# Side-chain replacements in a nanobody against a ribbon-helix-helix protein

The target was a ribbon-helix-helix domain-containing protein from Elstera, possibly a single domain of it.

Target sequence: MPTHPDTRPPRRASPLLSDSTLRCQTVRIGTRRTSLRLEPEMWDALETITRLTGRSLPQVMTDIDLYRQQSSLTSAVRVVILKFFRAAALDSAAPPTHWLDSAIRPPRATPPERQRA

Starting nanobody, numbered sequentially along the chain: QVQLVESGGGSVQAGGSLRLSCAASGQNIRILAVGWFRQAPGKEREGVAALISILGGTYYADSVKGRFTVSLDNAKNTVYLQMNSLKPEDTALYYCAALIERPGGDPTDNVKRYWGQGTQVTVSA

Modelled complex:
């Protein structure tokens, strides 16, 4: 089979509906990196969260990973995004950092480690 | 300049339906999240429904779940609350509030919450 060259491509057809809606990005969590696949509106939502709260994306992702317990990272991220904007819709008195902290942590979170004595 | 304008309140008999609207005025705005609230006489204001328009997710208080539906028409920047199977305990002043992004504003202050004026819903037995 000859390798030469497809001169060039024409154009695209209607690729939007046939393509995956997921967009993969590499994110940093603590000292490691991982790939995360989310819809574009989820990535937009994460960026909006970082702007509203002043927290970096690595900080947000690290905290989500810390408190997610049994959930996959992707599932936990989606849940946090949903809870954040639900709080933004319904908790008119709190600042955005409170919406985020409440979305990430259980209402009575125990510290992740018992540094007792 | 962004304003929320509510409409659709009124009186209805138990079992009836009403549709509230909350239209956001202004150019180049994006509605990120909307909450519908109600306050009955002598009670605290409570959130009854939310639409996370950036994600498409919804939330409903247990007292209205299955009876109320929130939706958004992005082309008109208008949020709706469809209220079905209304009960006398649904009688309240209803408010919408929306978290709205305005491109080109101050980056530290380009997302704000706006409130509608409130509209009365009265459900008679």
């Amino acid at each position: 089979m000859p390798t030469h060259p497809d001169t060039r491509p024409p154009r695209r057809a209607s690729p939007l509906l046939s393509d995956s809606t997921l967009r993969c990005q590499t994110v940093r969590i603590g000292t490691r990196r991982t790939s995360l696949r989310l819809e574009p509106e989820m990535w937009d939502a994460l960026e909006t969260i970082t702007r509203l709260t002043g927290r970096s994306l690595p900080q947000v992702m690290t905290d989500i990973d810390l408190y997610r317990q049994q959930s996959s990272l992707t599932s936990a991220v989606r849940v946090v995004i949903l809870k954040f904007f639900r709080a933004a819709a319904l908790d008119s008195a709190a600042p955005p950092t409170h919406w985020l902290d409440s979305a990430i942590r259980p209402p009575r979170a125990t510290p992740p480690e018992r540094q007792r004595a | 300049q962004v304003q929320l304008v509510e409409s659709g309140g009124g009186s209805v008999q138990a079992g009836g339906s009403l549709r509230l609207s909350c239209a956001a005025s202004g150019q180049n705005i994006r509605i990120l999240a909307v909450g519908w609230f109600r306050q009955a006489p002598g009670k605290e204001r409570e959130g009854v429904a939310a639409l996370i328009s950036i994600l498409g997710g919804t939330y409903y208080a247990d007292s209205v779940k299955g009876r109320f539906t929130v939706s958004l028409d992005n082309a008109k920047n208008t949020v709706y609350l469809q209220m079905n199977s209304l009960k006398p305990e649904d009688t309240a002043l209803y408010y919408c509030a929306a978290l709205i992004e305005r491109p080109g504003g101050d980056p530290t202050d380009n997302v704000k919450r706006y409130w509608g004026q409130g509209t009365q819903v009265t459900v008679s037995a």

Every structure and effect on binding described here was a computed estimate, not a measurement.

## Trial 1

I54L+L55D+G57K was predicted to be strongly deleterious, and the starting design remained the current lead. In that design, binder I54 lay against target D44, A45 and F85, binder L55 met target M42 and I81, and binder G57 had no steady partner. The variant could not be placed reliably. Putting a charged aspartate against greasy side chains may have been costly, although the three effects could not be separated.

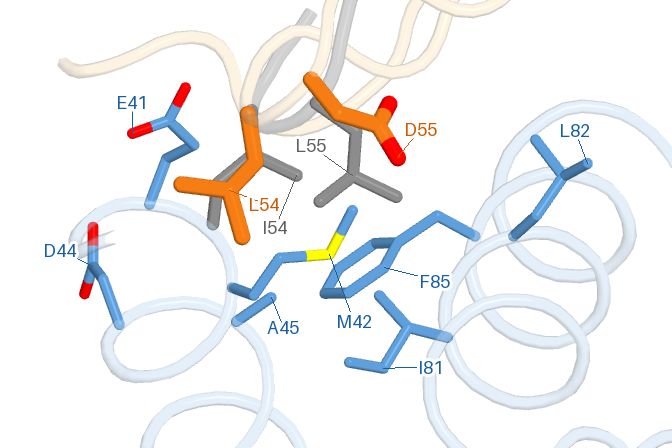
I54L and L55D on the earlier pose near target M42, A45, I81 and F85, with old side chains gray, new ones orange and target residues blue. In every panel, a dashed line is a polar contact in that particular model; the text counts only contacts that most of the models share.

## Trial 2

G35W+I54D+R113K also gave a large predicted loss. Binder G35 had grazed target A89 and L90, while binder R113 had hydrogen-bonded to the backbone of target A88 and A89. No dependable binding mode emerged. Tryptophan might have crowded the interface, aspartate might have repelled target D44, and lysine offered fewer hydrogen-bond donors than arginine.

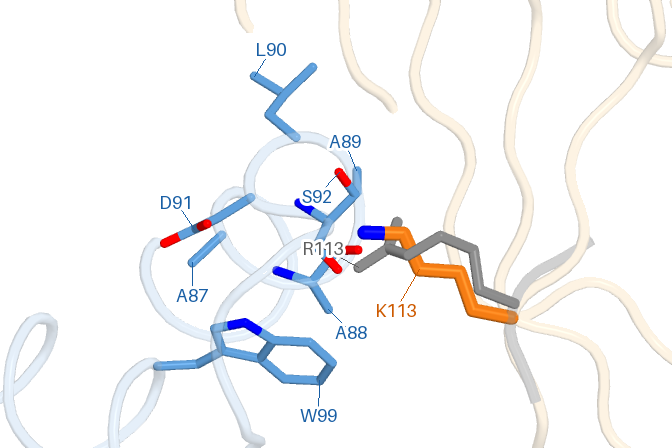
R113K on the earlier pose beside target A88, A89 and S92.

## Trial 3

I52V was predicted to be beneficial and became the current lead. Valine, one carbon smaller, kept isoleucine's contacts with target L82, F85 and R86. Elsewhere, binder R30 lost its salt bridge to target D44, binder I54 left the same residue, and binder W115 left target S92. These contacts did not explain the gain.

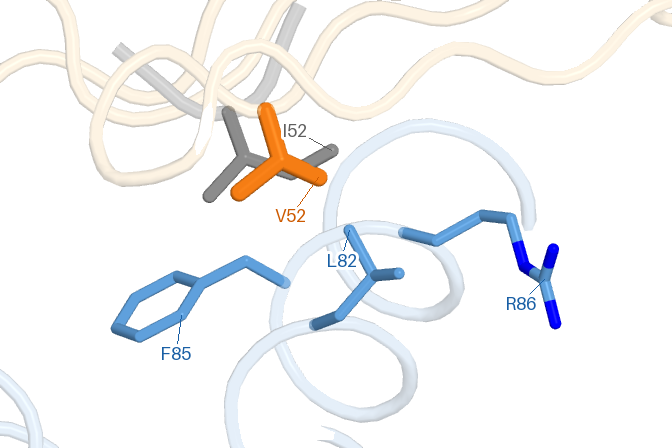
I52V beside target L82, F85 and R86.

## Trial 4

With V52I+G57V+V111I, the modelled interaction got stronger, and all three replacements passed into the current lead. The restored binder I52 touched target F85 and R86. Binder V57 rested against target L82, which glycine had only brushed, and binder I111 kept valine's contact with target L52. Binder R30 and I54 regained target D44. Added hydrophobic surface plausibly helped, but no replacement was isolated.

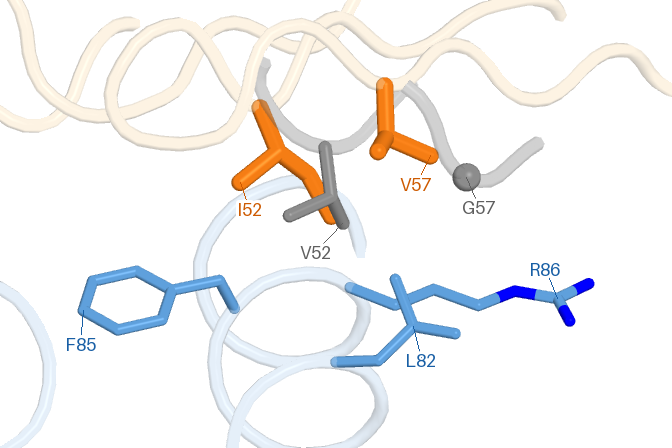
V52I and G57V beside target L82, F85 and R86.

## Trial 5

A50L+I52L+L55Q was predicted to be highly deleterious and was discarded. In the current lead, binder A50 met target L90, binder I52 met target F85 and R86, and binder L55 met target M42, I81 and L82. The variant's placement was uncertain. Extra bulk at 50, altered branching at 52 or a polar amide at 55 could each have disturbed these largely nonpolar contacts.

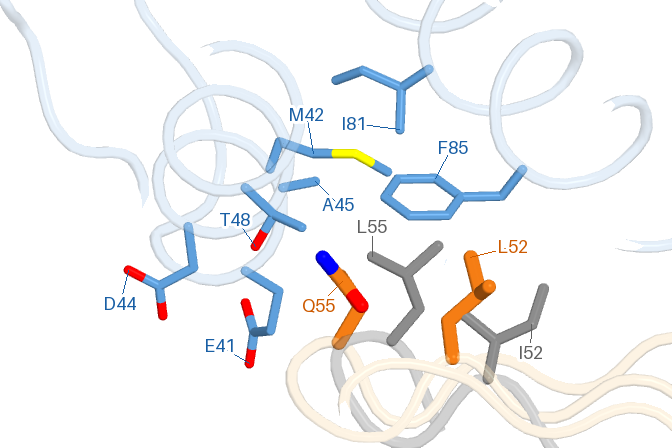
L55Q and I52L near target M42, I81 and F85.

## Trial 6

A large predicted loss followed A50S+N110S, leaving the current lead unchanged. Binder S50 still touched target L90, but brought a hydroxyl to a hydrophobic partner. Binder N110 had hydrogen-bonded to target R51, whereas the shorter serine scarcely reached it. Binder A33 also lost contact with target A89. Either replacement might have been responsible.

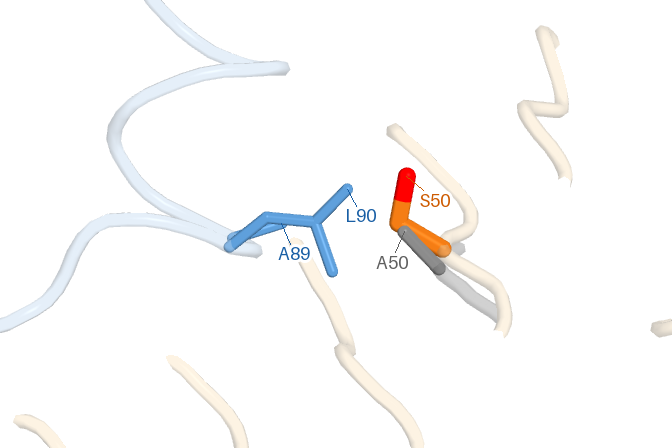
A50S beside target A89 and L90.

## Trial 7

L55F was predicted to be neutral and was not kept. The binder's new ring retained target M42 and I81 and exchanged L82 for E41. Binder I52 picked up target L82, but binder I54 lost target D44 and A45, and binder R113 lost target S92. The site appeared to accept a larger hydrophobic group without rewarding it.

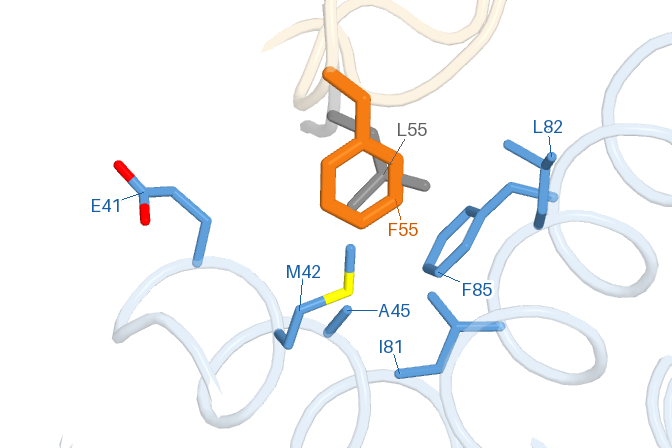
L55F near target E41, M42, I81 and L82.

## Trial 8

A50Y made the modelled interaction much weaker and was dropped. Like alanine, the binder's tyrosine contacted target L90. Binder R113 gained side-chain contact with target A88, while binder W115 lost target S92. These modest shifts did not account for so large a loss, but the bulky, hydroxyl-bearing ring presumably fitted poorly where a methyl group had sufficed.

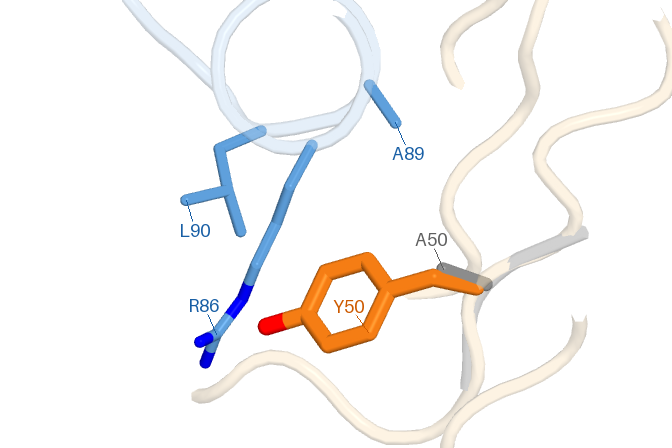
A50Y near target R86, A89 and L90, with the old binder laid onto the new pose.

## Trial 9

V34L+N110D brought no clear predicted change, so the current lead stood. Binder residue 34 only skimmed target A89 in either form. At binder position 110, aspartate turned the hydrogen bond with target R51 into a salt bridge, and elsewhere binder L99 gained contact with target W99. The cost of stripping water from a charge may have offset the new ion pair.

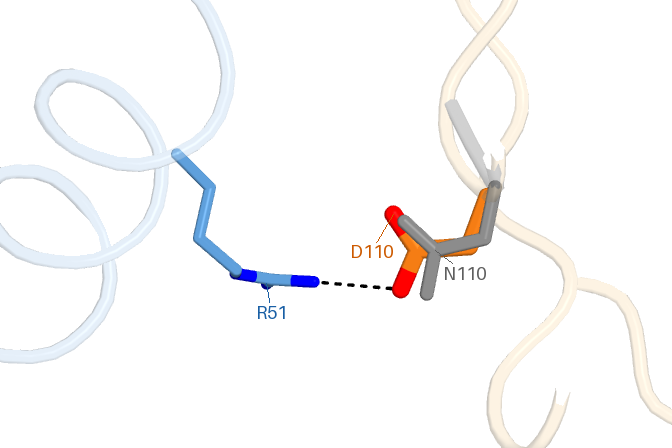
N110D beside target R51.

## Trial 10

V57L was predicted to be neutral and was not carried forward. Although larger, the binder's leucine made only glancing contact with target L82, which valine had met squarely. Binder R113 also lost its hydrogen bond to the backbone of target A89. Neither contact seemed essential by itself.

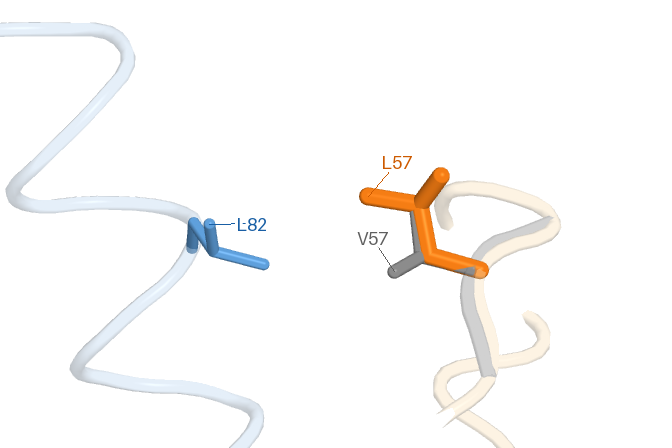
V57L beside target L82.

## Trial 11

I111L left the modelled interaction about as strong, and isoleucine stayed. The binder's leucine reached target T48 and R51 as well as L52, and binder L55 and L99 gained target F85. However, binder A33, V57 and R113 lost contact with target A89, L82 and S92, respectively. The gains and losses apparently balanced.

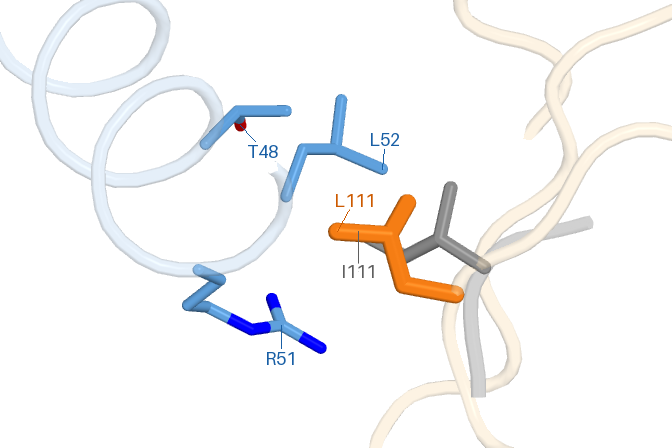
I111L near target T48, R51 and L52.

## Trial 12

I54L+L99Y+E101L produced a large predicted loss and was set aside. Previously, binder I54 had sat against target D44, A45 and F85, binder L99 had brushed target L52 and A88, and binder E101 had formed a salt bridge with target R51. The variant had no trustworthy placement. Leucine at 101 could not supply that ion pair, but altered shape at 54 or bulk at 99 might also have contributed.

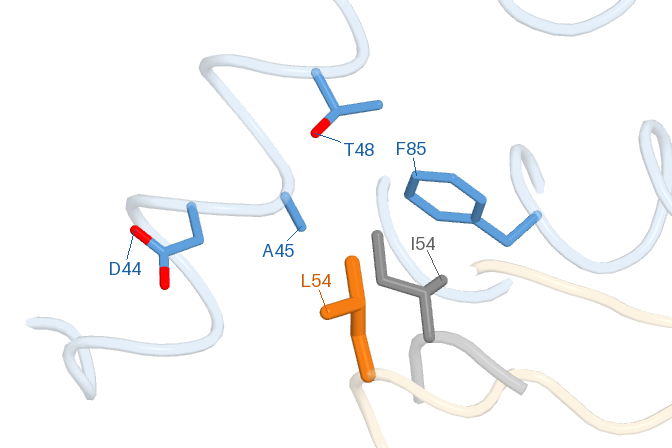
I54L near target D44, A45, T48 and F85.

## Trial 13

The modelled interaction got far weaker with V34I+G35Q+R113P, which was not retained. Binder V34 and G35 had lain just within reach of target A89. Binder R113 had hydrogen-bonded to the backbone of target A88, A89 and D91 and touched S92. The variant's binding mode was unresolved. Proline could donate none of those bonds, and glutamine at 35 might have lacked room.

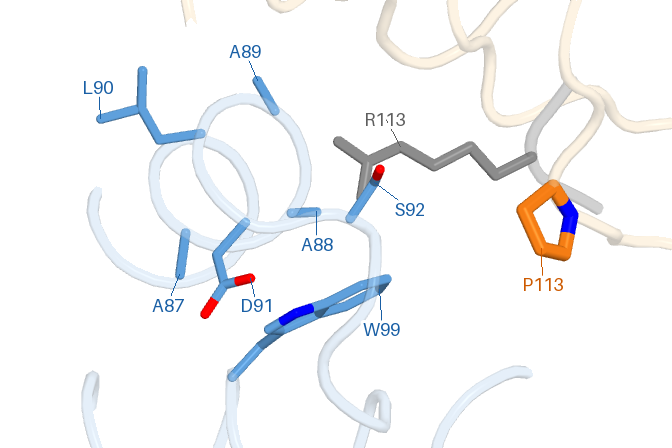
R113P near target A88, A89, D91 and S92.

## Trial 14

R113L alone was predicted to be strongly deleterious, and arginine was kept. Again the binder could not be positioned with confidence. Leucine's side chain had no donors to replace the hydrogen bonds to target A88, A89 and D91. Arginine probably suited this spot because its guanidinium group could engage several backbone carbonyls at the end of a helix. That reading also fitted the losses in trials 2 and 13.

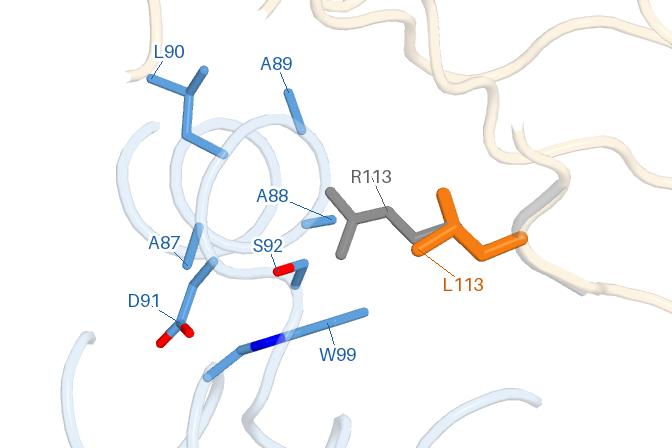
R113L on the earlier pose near target A88, A89, D91 and S92.

## Trial 15

Y59L was predicted to be neutral, and the current lead kept tyrosine. The binder's ring had touched target L82 and R86, while leucine retained only R86. Neither the ring nor its hydroxyl appeared necessary.

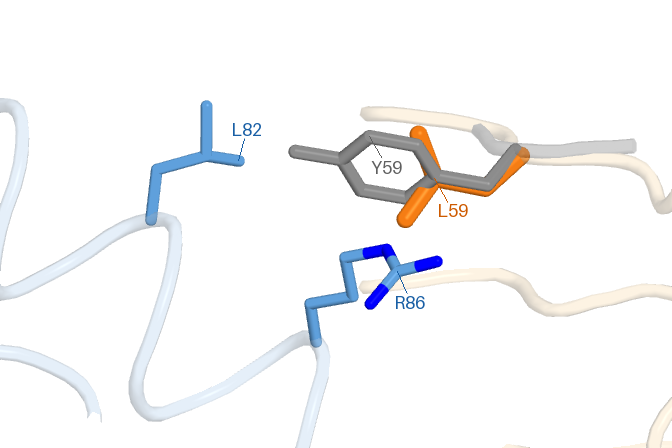
Y59L beside target L82 and R86.

## Trial 16

L32I+S53A gave a predicted gain and became the current lead. Binder L32 had only grazed target T48, whereas I32 settled against target F85. Binder residue 53 had no steady partner before or after. Binder L55 exchanged target I81 for E41, binder I52 lost target R86, and binder I54 lost target D44. Better coverage of the F85 ring was a plausible cause, although an indirect effect of alanine on the binder's loop could not be excluded.

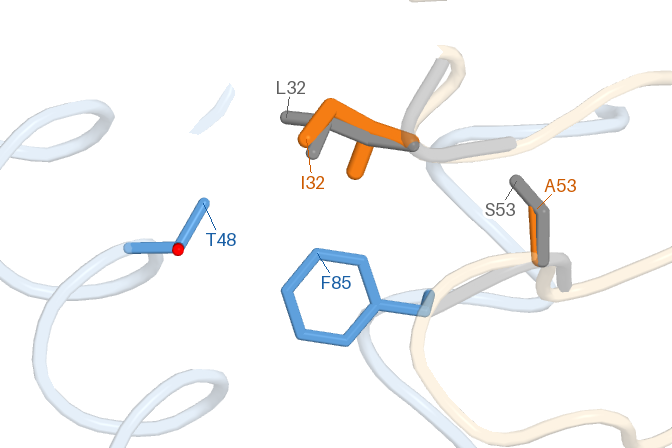
L32I and S53A with target T48 and F85.

## What the predictions favored

The best design overall carried L32I+S53A+G57V+V111I. Its modelled interaction was far stronger than that of the start, and its interface was predicted with confidence.

Final sequence: QVQLVESGGGSVQAGGSLRLSCAASGQNIRIIAVGWFRQAPGKEREGVAALIAILGVTYYADSVKGRFTVSLDNAKNTVYLQMNSLKPEDTALYYCAALIERPGGDPTDNIKRYWGQGTQVTVSA

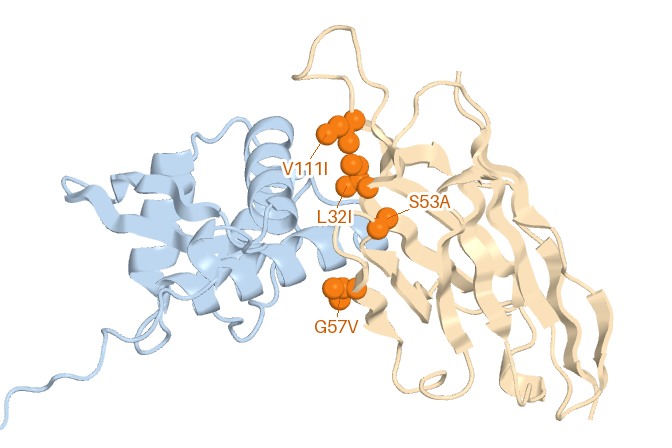
The whole final complex, with the target pale blue, the binder pale orange and side chains that differ from the start as orange spheres.

The predictions favored branched hydrophobic side chains along the target's helices. Binder I32, I52 and I54 surrounded target F85, binder I52 and V57 covered target L82, binder L55 met target M42, and binder I111 met target L52. Valine also served at 52, phenylalanine at 55, and leucine at 57, 59 and 111. Beside target L90, alanine was preferred at binder position 50.

Polar contacts completed the modelled interface. The clearest need was for arginine at binder position 113, bonded to the target backbone around A88. Binder E101 and N110 engaged target R51, with aspartate tolerated at 110. Binder R30 paired with target D44, though it also lay near the like charge of target R51.

The predictions argued most directly against tyrosine at binder position 50 and leucine at 113. More tentatively, because these changes came only in combinations, they disfavored polar residues at 50 and 55, replacing I54, enlarging G35, and removing the binder's partners for target R51.